Engineer: The target is a phage family protein: MSNTEQQIEKEIQDKGLNAPRLTPDYIDSKIHAIRYLTGDVSPAFANEDYFSTADKSTPCLTICILTLENGFTVTGESACASPENFDKIIGQKIAYENARNKIWQLEGYLLKEKLYNA
The starting binder is a nanobody: EVQLVESGGGLVQPGGSLRLSCAASGRTFSTDIMGWYRQAPGKGRELVAGIFGEDGSTGYADSVKGRFTISRDNAKNTLYLQMNSLRPEDTAVYYCAFLKLRRGGGPTIYNYYWGQGTLVTVSS

In silico complex, binder last:
Amino acid sequence: MSNTEQQIEKEIQDKGLNAPRLTPDYIDSKIHAIRYLTGDVSPAFANEDYFSTADKSTPCLTICILTLENGFTVTGESACASPENFDKIIGQKIAYENARNKIWQLEGYLLKEKLYNA
Amino acid sequence: EVQLVESGGGLVQPGGSLRLSCAASGRTFSTDIMGWYRQAPGKGRELVAGIFGEDGSTGYADSVKGRFTISRDNAKNTLYLQMNSLRPEDTAVYYCAFLKLRRGGGPTIYNYYWGQGTLVTVSS
């Protein structure tokens, strides 16, 4: 949860603004599994010679796959501007945040639909 | 255009401390990701510490956890690295990095702006 999200949440609680809403903790609770596909070769991918050679030609892309508790999946993606700028940690963090933001949209739609049908 | 100027490097004995500073100029920073990298002779650049964006979360290389602290002063547009319990293997040129993000319909593209570097030598 970001520092900005934490500060907004505290202000909401301090002001007694308790209408139905999504929280960062609730969004994070929906994530069952996290998986990354990156240009760096894991031991499993390194055993596939053809695949490892291809990965050296496209090392910039990172894909984060979030599997939600209900089995639905979302992805997020990042890429370095050029291969020499590839960074596993930075690429994963950006891709993860992009995937996580999609959960906010999905849960927001679901909450609105739930309230509409109530 | 962003310009980064590092300072605070020098010669220090093992167990000592240094505080690195990185002054950023060119425009008001709204960027979310900054970090410190280092490069020892004959080796590639490696991430030492990062401070991430809007949430301000930090990350550290395993080799420096518990010894180094990254921080940012947004009013001064300055990034810091407090280095404690320094070891000879921390000897390197330390670079400040600023990450520029481009968002669009595809993957978020990231690129680095680099400073000139400041040398840290840890030697008895």
With each chain numbered sequentially, rather than by an antibody scheme, where do they meet?

Analyst: The binder's CDR3 runs along the target strand from Glu77 to Cys80, pairing backbone to backbone. Together with CDR1, CDR2 and the framework, it also covers target Asn85, Asp87 and a helical face bearing Ile90, Lys93 and Ile94. All structures and outcomes here are computed, not measured.

Engineer: Take T31N+K100G+Y110F+Y112K. Binder Thr31 and Lys100 have no steady contacts. Binder Tyr110 lies between strand and helix, hydrogen bonding to the backbone of target Ala79, Ala81 and Asp87, while binder Tyr112 touches target Asn85 and bonds to Asp87. Is predicted binding diminished?

Analyst: Yes, diminished, and no reliable pose emerges. Losing the tyrosines' side-chain hydrogen bonds may matter, but the four mutations cannot be separated.

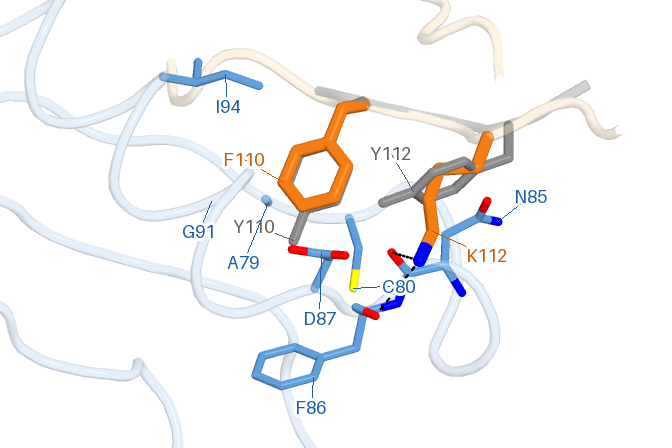
Y110F and Y112K near target Ala79, Asn85 and Asp87, with old side chains gray, new ones orange and target residues blue. The close-ups each come from a single predicted structure, whose polar contacts are dashed; the text goes by what most predictions agree on, which may be fewer bonds.

Engineer: Binder Pro107 rests against target Leu61, Glu77 and Ser78; binder Asn111 touches target Ala81 and hydrogen bonds to Asn85. Would P107R+N111L make binding worse or better?

Analyst: Neither, as modelled, so the starting design remains the current lead. Arginine keeps proline's contacts and adds a salt bridge to target Glu77, but binder positions 111 and 112 lose their bonds to target Asn85 and Asp87. Gains and losses may cancel.

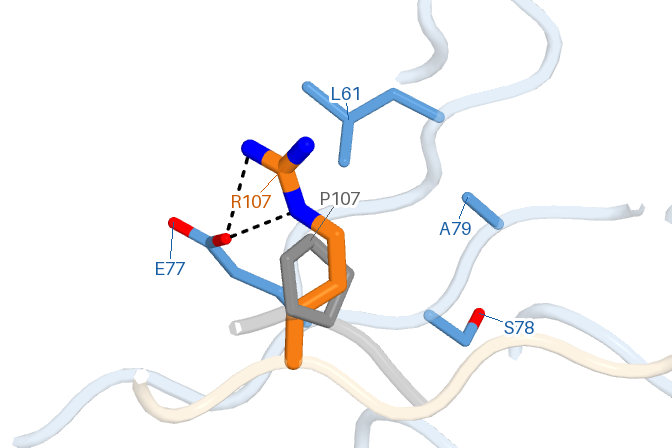
P107R beside target Leu61, Glu77 and Ser78.

Engineer: Y110T alone removes the ring nestled among target Ser78, Ala79, Cys80, Ile90, Gly91 and Ile94. Describe the change in predicted affinity.

Analyst: Predicted affinity falls, and the mutant cannot be placed with confidence. Threonine is probably too short to fill the space between strand and helix.

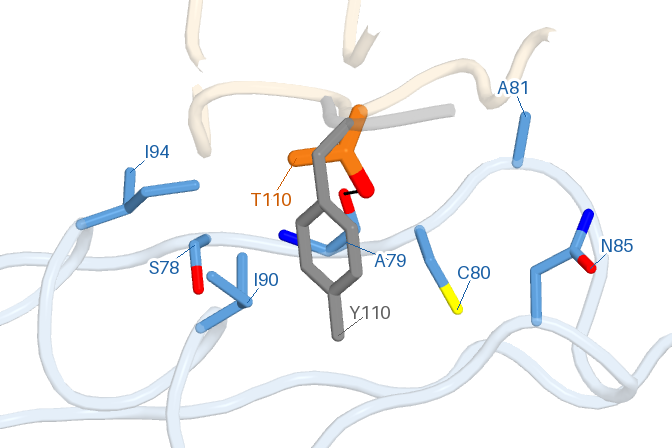
Y110T among target Ala79, Cys80, Ile90 and Ile94.

Engineer: Binder Leu99, in CDR3, leans on target Ile90. Is binding diminished in the L99K mutant?

Analyst: Yes, it is predicted to weaken, with no dependable pose. A charged side chain likely suits this hydrophobic spot poorly.

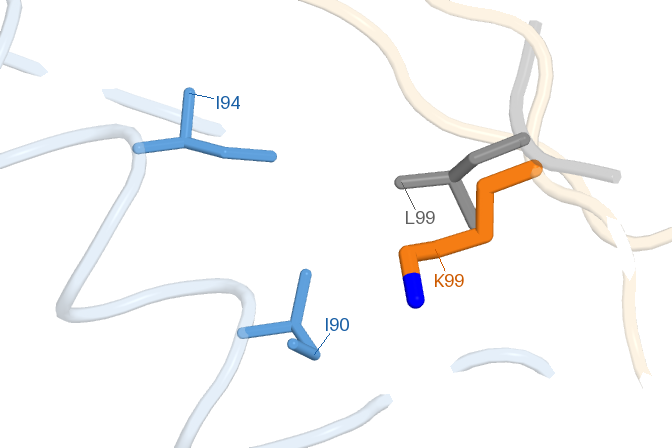
L99K near target Ile90 and Ile94.

Engineer: I33T+P107S changes the CDR1 residue touching target Ile94 and the proline on the target strand. Hypothetically, worse or better?

Analyst: Worse, by prediction, and the binding geometry is uncertain. Both mutations trade nonpolar surface for a small hydroxyl-bearing side chain, so either could cost packing.

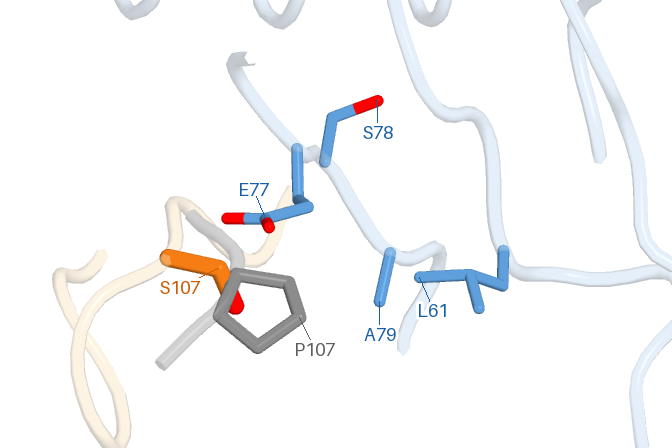
P107S beside target Leu61, Glu77 and Ser78.

Engineer: Binder Thr108 pairs its backbone with target Glu77 and Ala79, touches Ile94 and hydrogen bonds to Asn98. What does T108G do to predicted affinity?

Analyst: It falls, leaving no convincing pose. Glycine has no side chain to reach the helix, and its flexibility may also loosen the strand pairing.

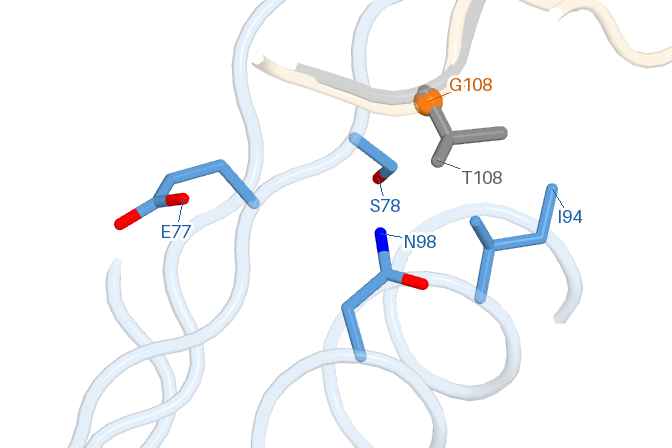
T108G with target Glu77, Ile94 and Asn98.

Engineer: G56T+L99F+P107Y+T108Y alters a CDR2 glycine without steady contacts, plus the CDR3 residues touching target Ile90, Leu61 and Ile94, respectively. Is predicted binding diminished?

Analyst: Yes, and the complex is too uncertain to read contacts from. Three new aromatic rings may crowd the interface, though no single mutation can be blamed.

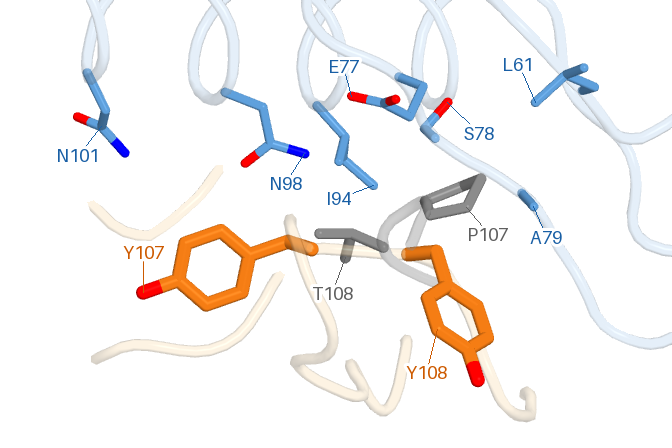
T108Y and P107Y near target Leu61, Glu77, Ile94 and Asn98.

Engineer: Binder Lys100 sits in CDR3 with no lasting hold on the target. Would K100R be worse or better?

Analyst: Neither better nor worse in predicted binding, so it is not kept. Arginine also finds no steady partner, and the packing shifts elsewhere, around target Asp87, Ile89 and Ile90, have no evident net effect.

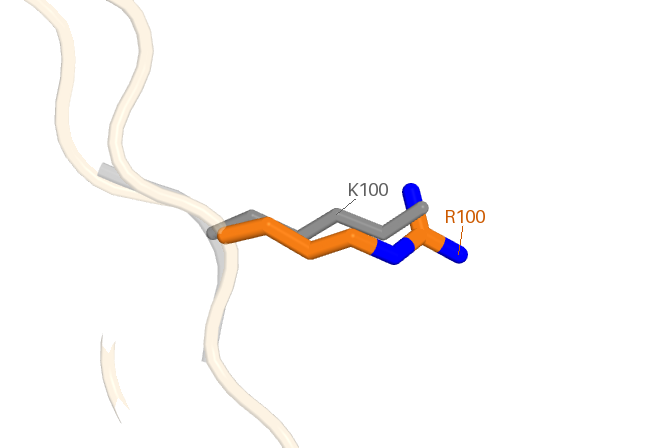
K100R, with no target residue close enough to draw.

Engineer: Binder Asp55, in CDR2, lies near the like-charged target Glu97. Describe the effect of D55R.

Analyst: Predicted affinity holds steady, and the current lead stays. Arginine forms a salt bridge with target Glu97 and reaches Ser2 and Thr4, but also approaches the positive Lys93. It may simply exchange one repulsion for another.

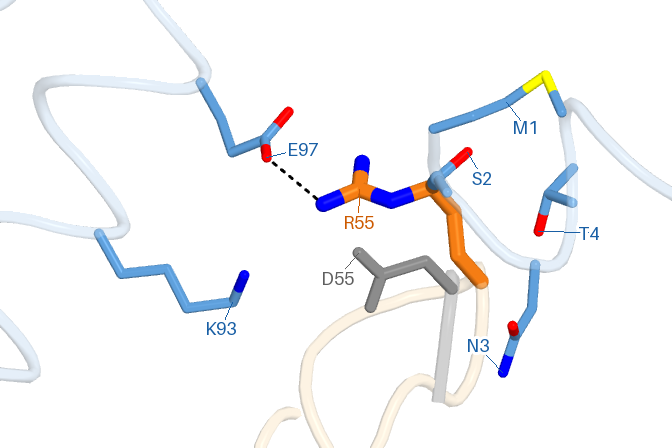
D55R with target Ser2, Thr4, Lys93 and Glu97.

Engineer: Consider E54S+L99I+P107I+N111T. Binder Glu54 grazes target Asn3 and Thr4; the other three contact target Ile90, the strand, and Ala81 and Asn85, respectively. Is binding diminished?

Analyst: No, predicted binding is enhanced, and this mutant becomes the current lead. The serine brushes target Glu97, while binder Ile99, Ile107 and Thr111 keep only target Ile90, Glu77 and Ala81, respectively. Binder Ile33 newly touches target Ile90, and binder Leu101 reaches target Ile94. That hydrophobic packing may outweigh the hydrogen bonds lost to target Glu77, Asn85 and Asp87, but which mutation helps is unresolved.

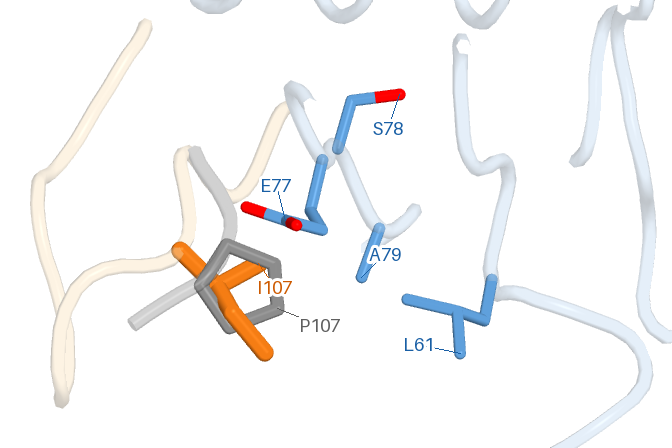
P107I beside target Leu61, Glu77 and Ser78.

Engineer: In this lead, binder Tyr112 touches target Asn85 but no longer bonds to Asp87. Would Y112F make binding worse or better?

Analyst: Better, as computed, and it is carried forward. Phenylalanine settles against target Asn85, Asp87 and Ile90 and gains a backbone hydrogen bond to Asn85. Binder Ile99 loses target Ile90, and binder Asp55 loses a salt bridge to target Lys93. Shedding an unpartnered hydroxyl plausibly lets the ring sit more snugly.

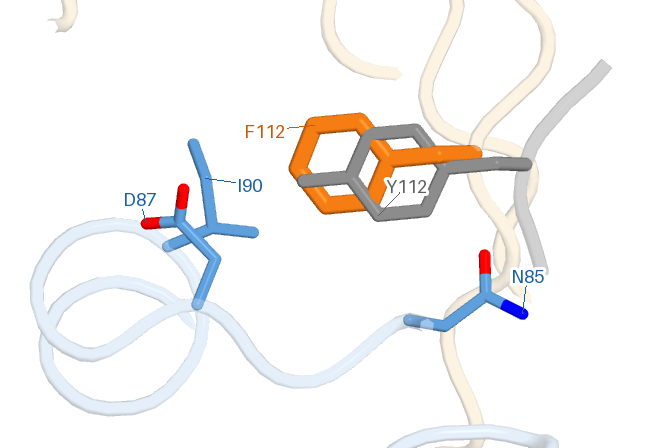
Y112F with target Asn85, Asp87 and Ile90.

Engineer: Binder Phe52, in CDR2, lies against target Lys93, and binder Ile107 against target Glu77. How does predicted affinity respond to F52D+I107P?

Analyst: It rises, making this the current lead. Aspartate keeps the contact with target Lys93 and adds a salt bridge, despite Glu97 nearby. The restored proline regains target Leu61 and Ser78, binder Thr108 recovers its backbone bond to target Glu77, and binder Ile99 meets target Ile90 again. Charge pairing and a better-aligned backbone could both contribute.

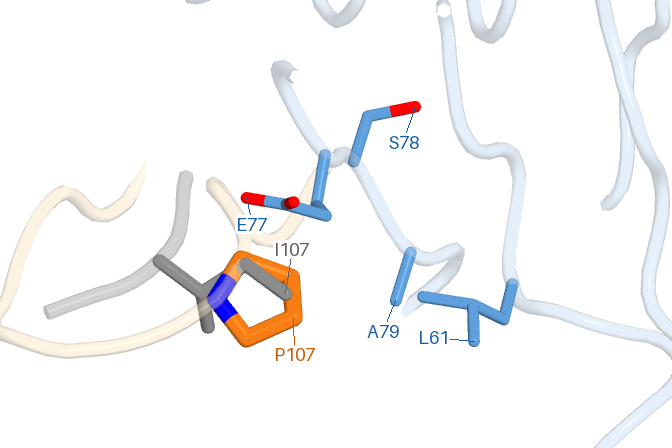
I107P beside target Leu61, Glu77 and Ser78.

Engineer: D52E+L101I lengthens the acid paired with target Lys93 and reshapes the CDR3 leucine on target Ile94. Is predicted binding diminished?

Analyst: Yes, diminished. Both new residues keep the same partners, salt bridge included, so the contacts do not explain the drop.

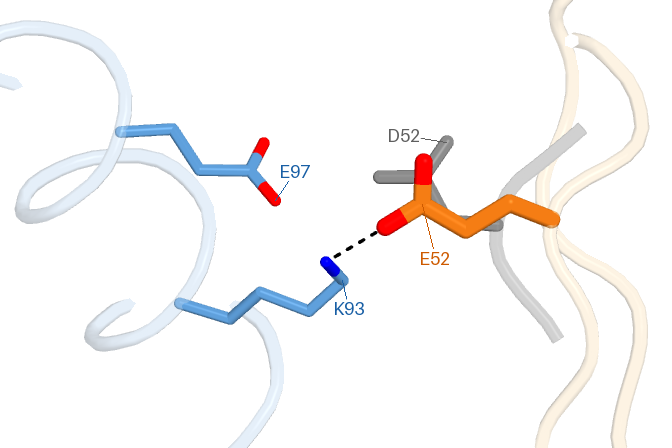
D52E near target Lys93 and Glu97.

Engineer: P107I+F112Y replaces the proline on target Leu61, Glu77 and Ser78, and the phenylalanine on target Asn85, Asp87 and Ile90. Hypothetically, worse or better?

Analyst: Far worse in predicted binding. Isoleucine misses target Leu61, and binder Thr108 again loses its backbone bond to target Glu77. Tyrosine hydrogen bonds to target Asp87 but gives up Ile90 and the backbone bond to Asn85. Both ends of this CDR3 stretch seem to suffer.

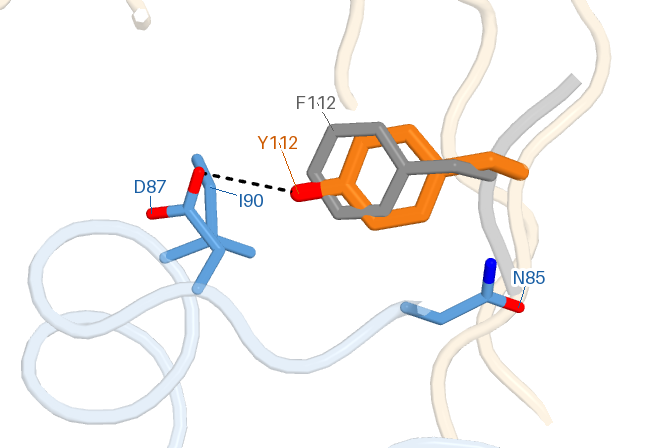
F112Y with target Asn85, Asp87 and Ile90.

Engineer: Binder Leu101 contacts target Ile94, while binder Arg103, also in CDR3, only skims target Asn98. Describe the change from L101I+R103S.

Analyst: Predicted affinity falls. Isoleucine still touches target Ile94, and serine has no steady partner. Both mutants containing L101I fare worse, which casts suspicion on it, but neither isolates it.

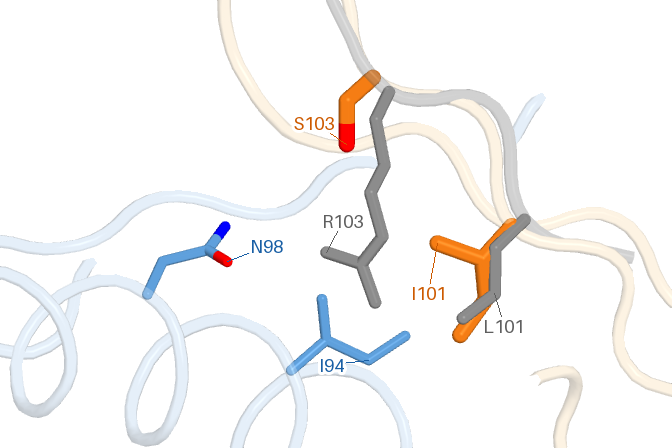
L101I and R103S near target Ile94 and Asn98.

Engineer: Binder Tyr110 still spans the target strand and helix, from Ala79 across to Ile94. Is binding diminished with Y110D?

Analyst: Yes, predicted binding is greatly diminished, with no trustworthy pose. Aspartate presumably forfeits the ring's packing while putting a charge against a largely nonpolar surface.

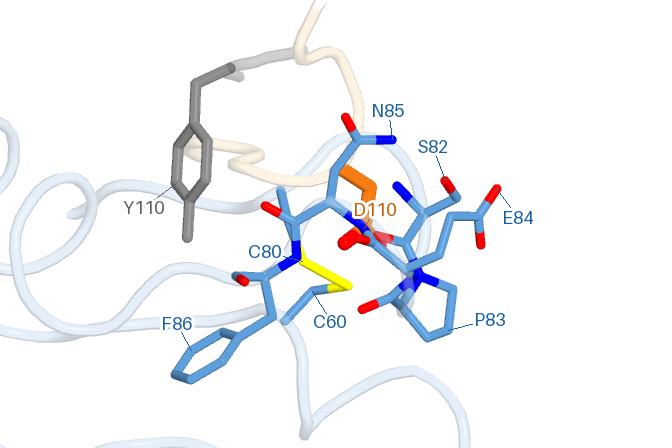
Y110D, laid onto the earlier design's pose, near target Cys60, Cys80, Asn85 and Phe86.

Engineer: Which design is best overall?

Analyst: The one carrying F52D+E54S+L99I+N111T+Y112F: EVQLVESGGGLVQPGGSLRLSCAASGRTFSTDIMGWYRQAPGKGRELVAGIDGSDGSTGYADSVKGRFTISRDNAKNTLYLQMNSLRPEDTAVYYCAFIKLRRGGGPTIYTFYWGQGTLVTVSS
Its predicted binding is far better than the starting design's, and its interface is modelled with moderate confidence.

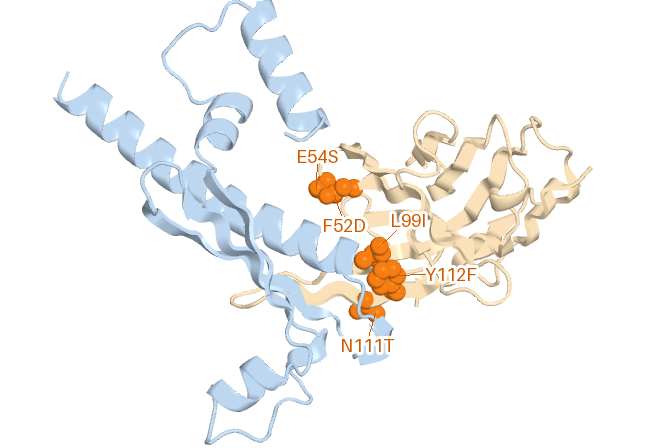
The final complex, with the target pale blue, the binder pale orange and side chains that differ from the start as orange spheres.

Engineer: What does this target want from a binder?

Analyst: The predictions favor a CDR3 that pairs with the target strand while packing against the helix. On the binder, that means proline at 107, threonine at 108 to reach target Asn98, the large tyrosine ring at 110, and phenylalanine over tyrosine at 112, the only gain isolated to one mutation. Aliphatic binder residues Ile99 and Leu101 cover target Ile90 and Ile94, and binder Asp52 pairs with target Lys93. The individual value of F52D, E54S, L99I and N111T remains unknown.

The predictions disfavor small polar or charged residues at binder position 110, glycine at 108 and lysine at 99. Less certainly, they argue against isoleucine at 101 and against introducing several aromatic rings together. An extra salt bridge is no guarantee of better predicted binding when it comes with a nearby like charge or lost hydrogen bonds.